# Fitting a minibinder to the surface of SgcB

The binder covered a patch of helices and loops on SgcB, a putative phosphotransferase enzyme IIB component from Escherichia coli. This surface combines small polar residues and accessible backbone with hydrophobic side chains and some positive charge.

Target sequence: MKKILVACGTGMSTSTMIAHKLQEFLTEQGISATTAQCCLNEIPLNCNGMDLIVTSMRTNSDYGIPTLNGAALLTGINDDALKQQIKALLTQ

Starting minibinder, 66 residues in three helices: SRRREKIERFVRNFREHKRWFERRGFSRSFTREFFRELAFEILGELFDDDDDDVEEVIREIRRELD

On the target, the G9–G11 loop leads into a helix bearing S13, T14, T16, M17, H20 and K21. Nearby lie the target's S56–R58 loop and a largely hydrophobic stretch from A71 to I77. Below, residues belong to the binder unless identified as the target's.

All structures and binding effects described here were computed, not measured. Each trial mutated the best design so far, called the reference, and was compared with it.

## Trial 1: E5R + N13R + F26Y

E5 had no lasting target contact, N13 lay against target T75 and G76, and the loop residue F26 grazed target T16. Predicted binding was unchanged, so the reference stayed. R13 still met target T75 but approached the like charge of target K21, and E45 lost its salt bridge to target R58. Neither apparent drawback showed in the ranking.

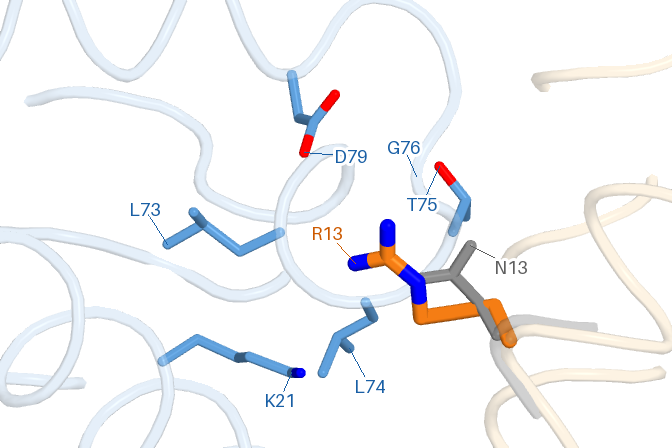
N13R near target K21, T75 and G76, with the old side chain gray, the new one orange and target residues blue. The close-ups each come from a single predicted structure, whose polar contacts are dashed; a bond that most other predictions lack is treated as absent in the text.

## Trial 2: H17S + E45D

In helix 1, H17 touched target M17 and K21 and hydrogen-bonded to the backbone of target L74. In helix 2, E45 formed a salt bridge with target R58. The pair was predicted to improve binding and became the reference. S17 retained only target M17 and D45 scarcely reached target R58, while R9 gained target I77. These mostly diminished contacts do not explain the improvement.

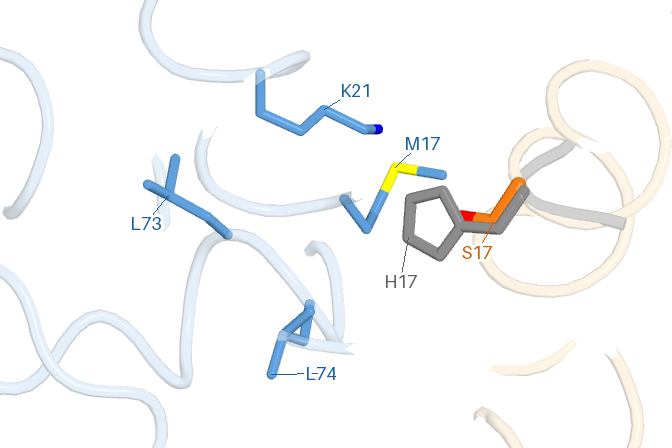
H17S beside target M17, K21 and L74.

## Trial 3: K6R + R9L + V54I

K6 and R9 in helix 1 rested on target I77, with R9 also meeting target G76; V54 in helix 3 had no regular partner. The variant ranked about the same and was set aside. R6 and L9 both kept target I77, suggesting that this contact depends on side-chain carbons more than on charge.

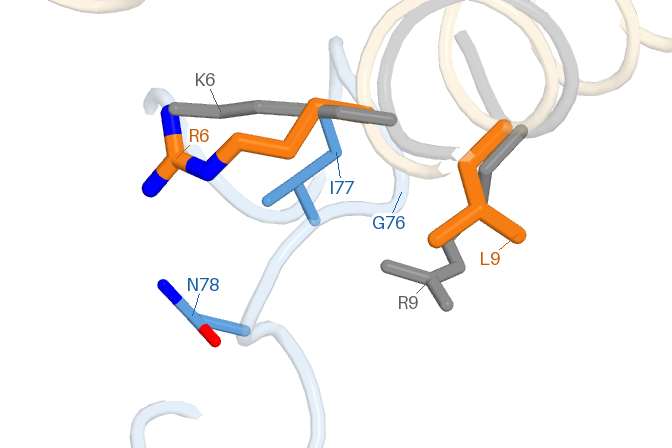
R9L and K6R near target G76 and I77.

## Trial 4: F21R + I42V

F21 in helix 1 leaned on target M17, and I42 in helix 2 on target A71. Predicted binding was greatly reduced, and both mutations were discarded. The binder could not be placed reliably, leaving no new contacts to interpret. Exchanging an aromatic ring for a charge beside methionine is plausibly costly, although this trial did not separate the mutations.

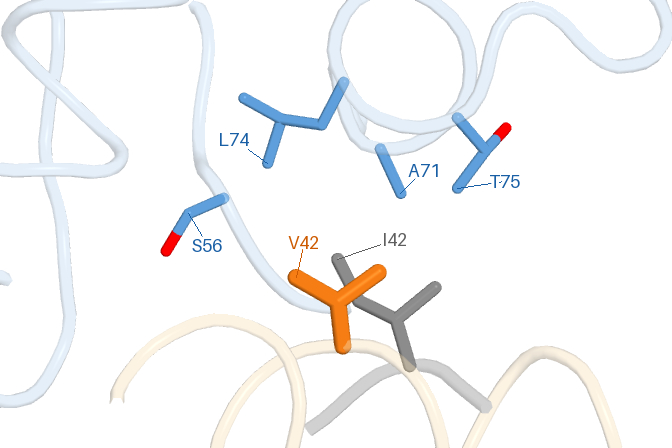
I42V near target A71, L74 and T75.

## Trial 5: L46W

L46, late in helix 2, covered target T75 and I77. Tryptophan was predicted to be harmless but was not adopted. W46 covered the same residues, while D45 gained hydrogen bonds with target R58 and S17 lost target M17. The position apparently had room for bulk without rewarding it.

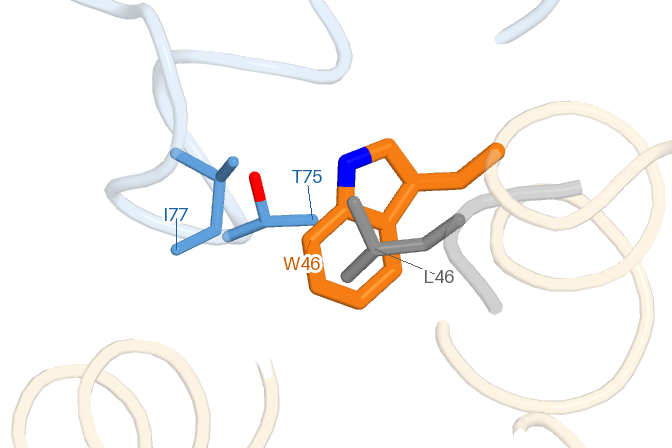
L46W beside target T75 and I77.

## Trial 6: K6N + F10V + E33Q

In helix 1, K6 touched target I77 and F10 touched target T75; E33 in helix 2 met target S13. This combination ranked higher and became the reference. N6 kept its partner, V10 reached both target T75 and I77, and Q33 only skimmed the surface. N13 moved its hydrogen bond from the backbone of target L74 to that of target T75. The smaller valine may have let helix 1 settle differently, but its contribution was not isolated.

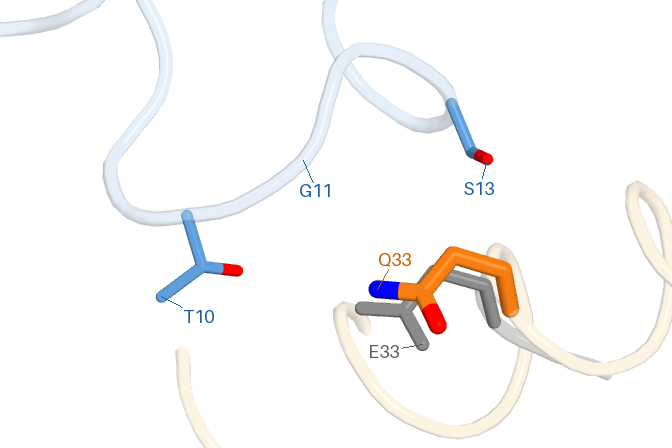
E33Q near target T10, G11 and S13.

## Trial 7: E37H

E37 in helix 2 sat against target G11, S13 and T14, hydrogen-bonding to the glycine and threonine. With histidine, predicted binding was unchanged, and glutamate stayed. H37 hydrogen-bonded to target T10 while still touching target T14, and E41 lost its own bond to that T10. One polar network seems to have substituted for another.

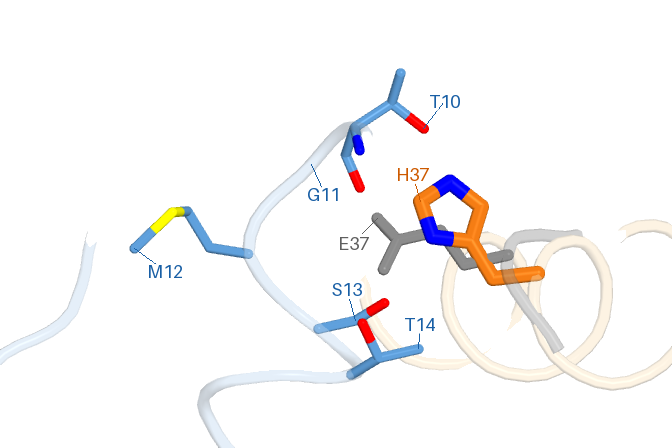
E37H among target T10, G11, S13 and T14.

## Trial 8: F26Y + I42V + R62E

F26 brushed target T16, I42 contacted target A71, and R62 in helix 3 had no lasting contact. The modelled interaction got neither stronger nor weaker, so the reference stood. Y26 behaved like phenylalanine, and V42 made only glancing contacts around target A71. This tolerance of valine suggests that F21R was the main problem in trial 4.

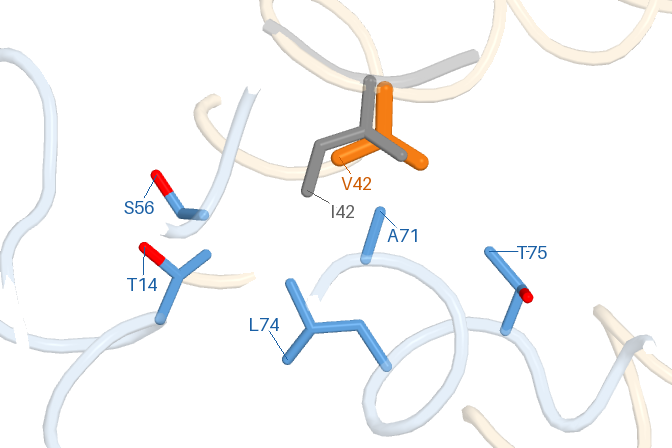
I42V near target S56, A71, L74 and T75.

## Trial 9: F34Q + E41D

In helix 2, F34 spanned target S13, T14, M17 and L74, while E41 hydrogen-bonded to target T10 and touched target M57. The pair was predicted to impair binding severely and was rejected. No dependable model of the complex emerged. Glutamine may have left a hydrophobic patch poorly covered, the shorter aspartate may have fallen short of its partners, or both.

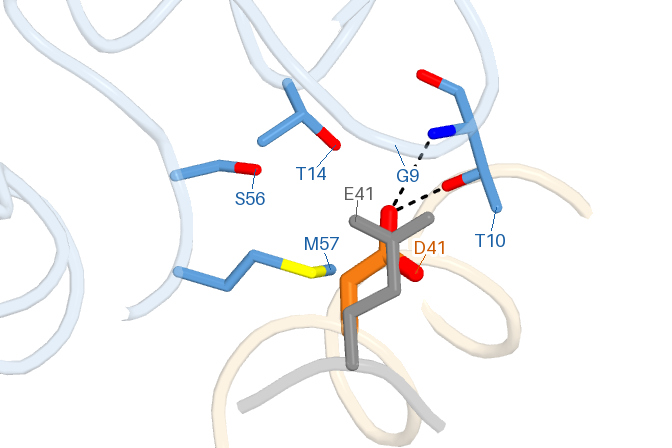
E41D near target T10 and M57.

## Trial 10: W20S + L38W + D45Q

W20 in helix 1 lay against target M17 and H20, hydrogen-bonding to the latter. In helix 2, L38 grazed target T14, L74 and T75, and D45 now formed a salt bridge with target R58. The modelled interaction got weaker, and the variant was dropped.

S20 kept a hydrogen bond to target H20, W38 bonded to the backbone of target L74, and Q45 bonded to target S56, R58 and N69. These bonds may not have repaid the lost aromatic contact and salt bridge, though the cost cannot be assigned to one mutation.

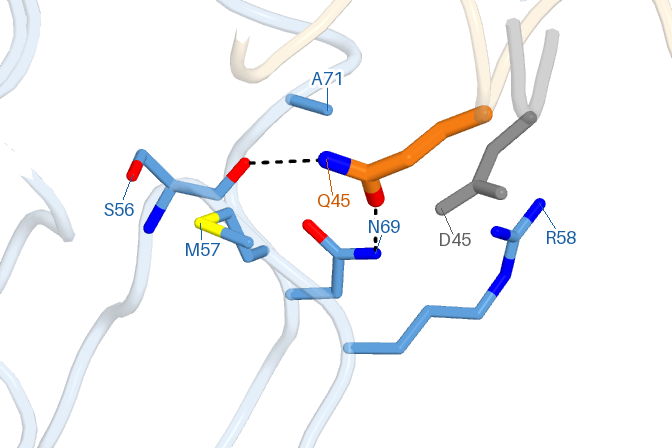
D45Q among target S56, M57, R58 and N69.

## Trial 11: R9L + N13R

R9 touched target I77, and N13 hydrogen-bonded to the backbone of target T75. The mutations were predicted to be harmless, and the reference remained. L9 covered target G76 and I77. R13 bonded to the backbone of target L73 and formed a salt bridge with target D79, but again approached target K21, so attraction and repulsion may have cancelled.

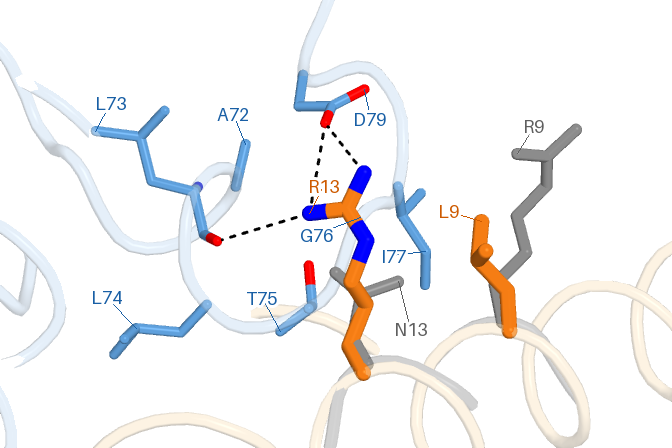
N13R and R9L near target L73, T75, I77 and D79.

## Trial 12: R9L + I42V + L46A

All three positions faced the target's hydrophobic stretch: R9 at target I77, I42 at target A71, and L46 at target T75 and I77. Predicted binding was improved, giving a new reference. L9 and V42 kept those partners, while A46 only brushed target T75. L38 gained target L74, and E37 added hydrogen bonds to the backbone of target M12 and S13. Smaller side chains may have let helix 2 sit more snugly, but the credit belongs to the combination.

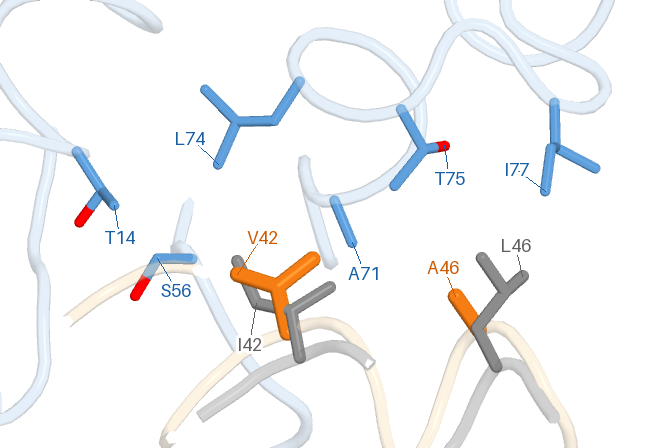
I42V and L46A near target A71, T75 and I77.

## Trial 13: D53A

D53 in helix 3 had no persistent contact with the target. Alanine was predicted to be helpful and was carried forward. A53 had no such contact either, so the interface offers no explanation. Because D53 ended a run of aspartates, alanine may have eased repulsion within the binder or favored the helix.

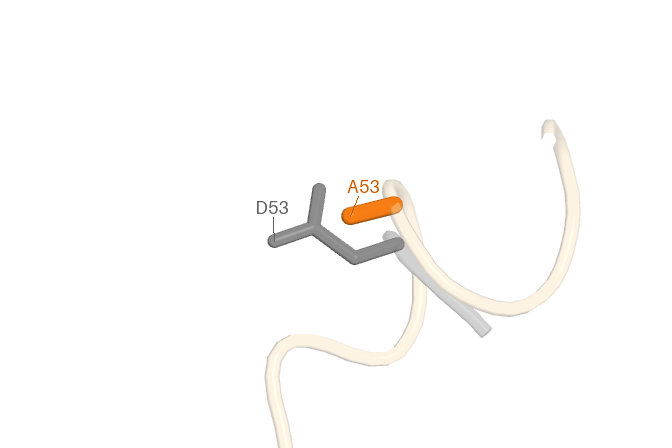
D53A, with no target residue close enough to draw.

## Trial 14: N6D + F26Y + E55Q

N6 touched target I77, F26 now rested on target T16, and E55 in helix 3 lacked a steady partner. The variant ranked level with the reference and was not kept. D6 and Y26 preserved those contacts, and Q55 added none. Position 6 again appeared indifferent to charge.

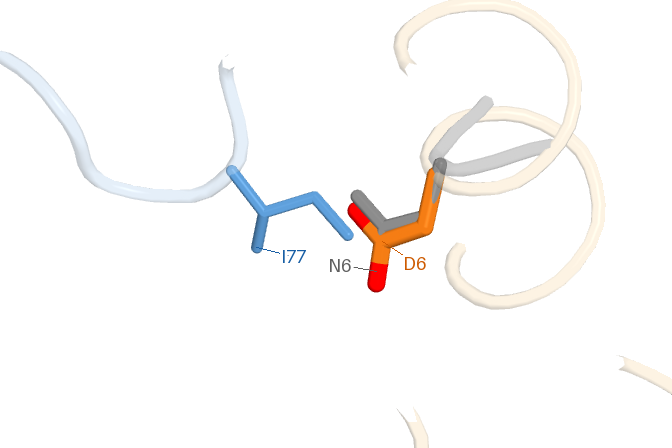
N6D beside target I77.

## Trial 15: F34Y

The ring of F34 lay across target S13, T14, M17 and L74. Adding a hydroxyl left predicted binding unchanged, and phenylalanine stayed. Y34 covered the same residues. Alongside trial 9, this is consistent with the aromatic ring being the useful feature.

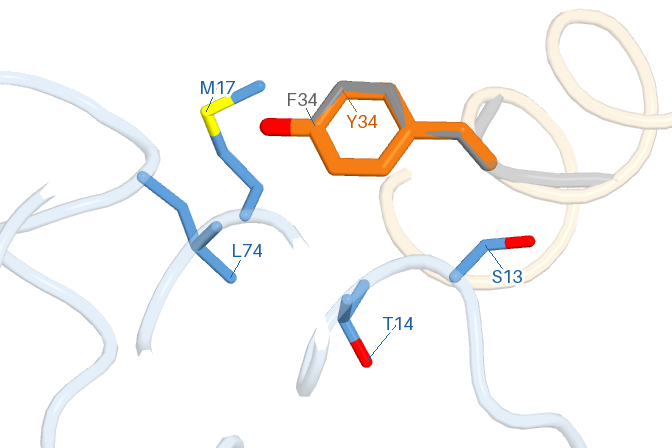
F34Y among target S13, T14, M17 and L74.

## Trial 16: S17Q + Q33E + D45E

S17 touched target M17, Q33 skimmed target T10, G11 and S13, and D45 paired with target R58. Together the mutations were predicted to be harmless, and none was retained. Q17 added a hydrogen bond to the backbone of target L74, E33 remained peripheral, and E45 exchanged the salt bridge for a hydrogen bond to target N69. Gains and losses may have balanced.

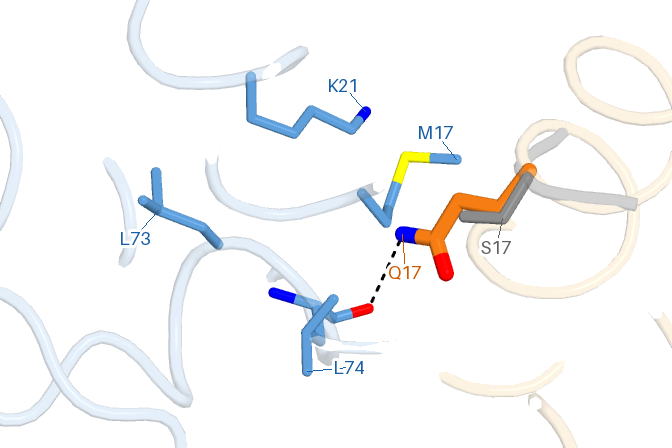
S17Q near target M17, K21 and L74.

## Trial 17: Q33E

Q33, in light contact with target T10, G11 and S13, was returned to glutamate on its own. Predicted binding was unchanged, and the reference held. E33 settled against target S13 as nearby hydrogen bonds rearranged. Charge here seemed unimportant, hinting that the gain in trial 6 came from helix 1.

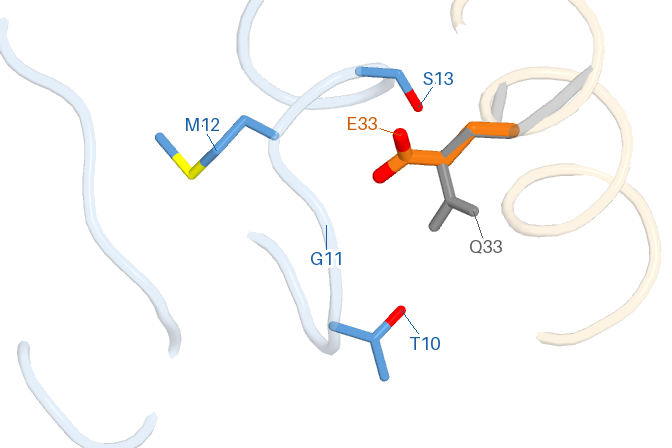
Q33E near target G11, M12 and S13.

## Trial 18: I61M

I61 in helix 3 made no sustained target contact. The methionine variant ranked higher and became the reference. M61 also stayed out of the interface, so contacts do not explain the result. A flexible, unbranched side chain may have suited the binder's own fold.

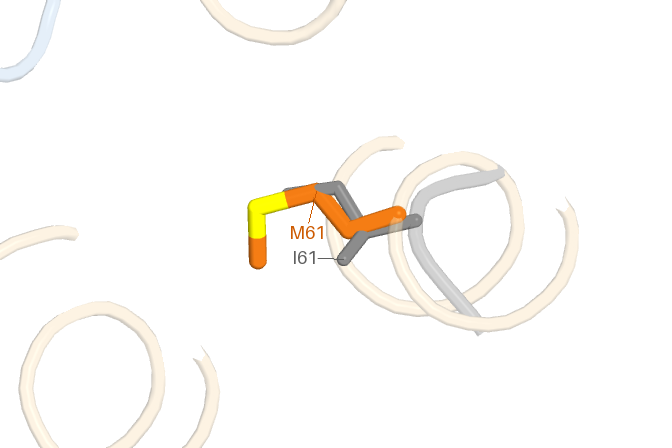
I61M, with no target residue near enough to show.

## What SgcB wants from a binder

The best design came from trial 18 and ranked far higher than the start. It carried K6N + R9L + F10V + H17S + E33Q + I42V + E45D + L46A + D53A + I61M.

Final sequence: SRRRENIELVVRNFRESKRWFERRGFSRSFTRQFFRELAFEVLGDAFDDDDDAVEEVIREMRRELD

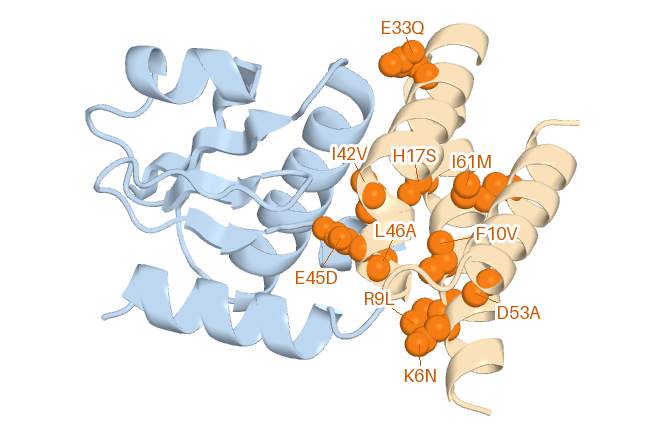
The final complex, with the target pale blue, the binder pale orange and side chains that differ from the start as orange spheres.

The predictions favor aromatic side chains around target M17, supplied by W20, F21 and F34, with tyrosine also acceptable at 34. Beside them, they favor polar groups able to reach the target's loops: E37, or histidine, around target T10–T14, and E41 at target T10. D45 paired with target R58, although a variant without that salt bridge ranked about the same.

Along target A71–I77, the favored designs used modest hydrophobic side chains, namely L9, V10, L38, V42 and A46, and extra bulk at 46 brought nothing. Positions 6, 13, 26 and 33 tolerated substitution, and serine or glutamine served at 17. Helix 3 also deserves attention, since A53 and M61 each improved predicted binding without steady target contact.

The predictions argue against combinations that replace the aromatics at 20, 21 or 34 with polar or charged residues. Every trial that ranked lower included such a replacement, though always with other mutations, so E41D, L38W and D45Q also remain suspect.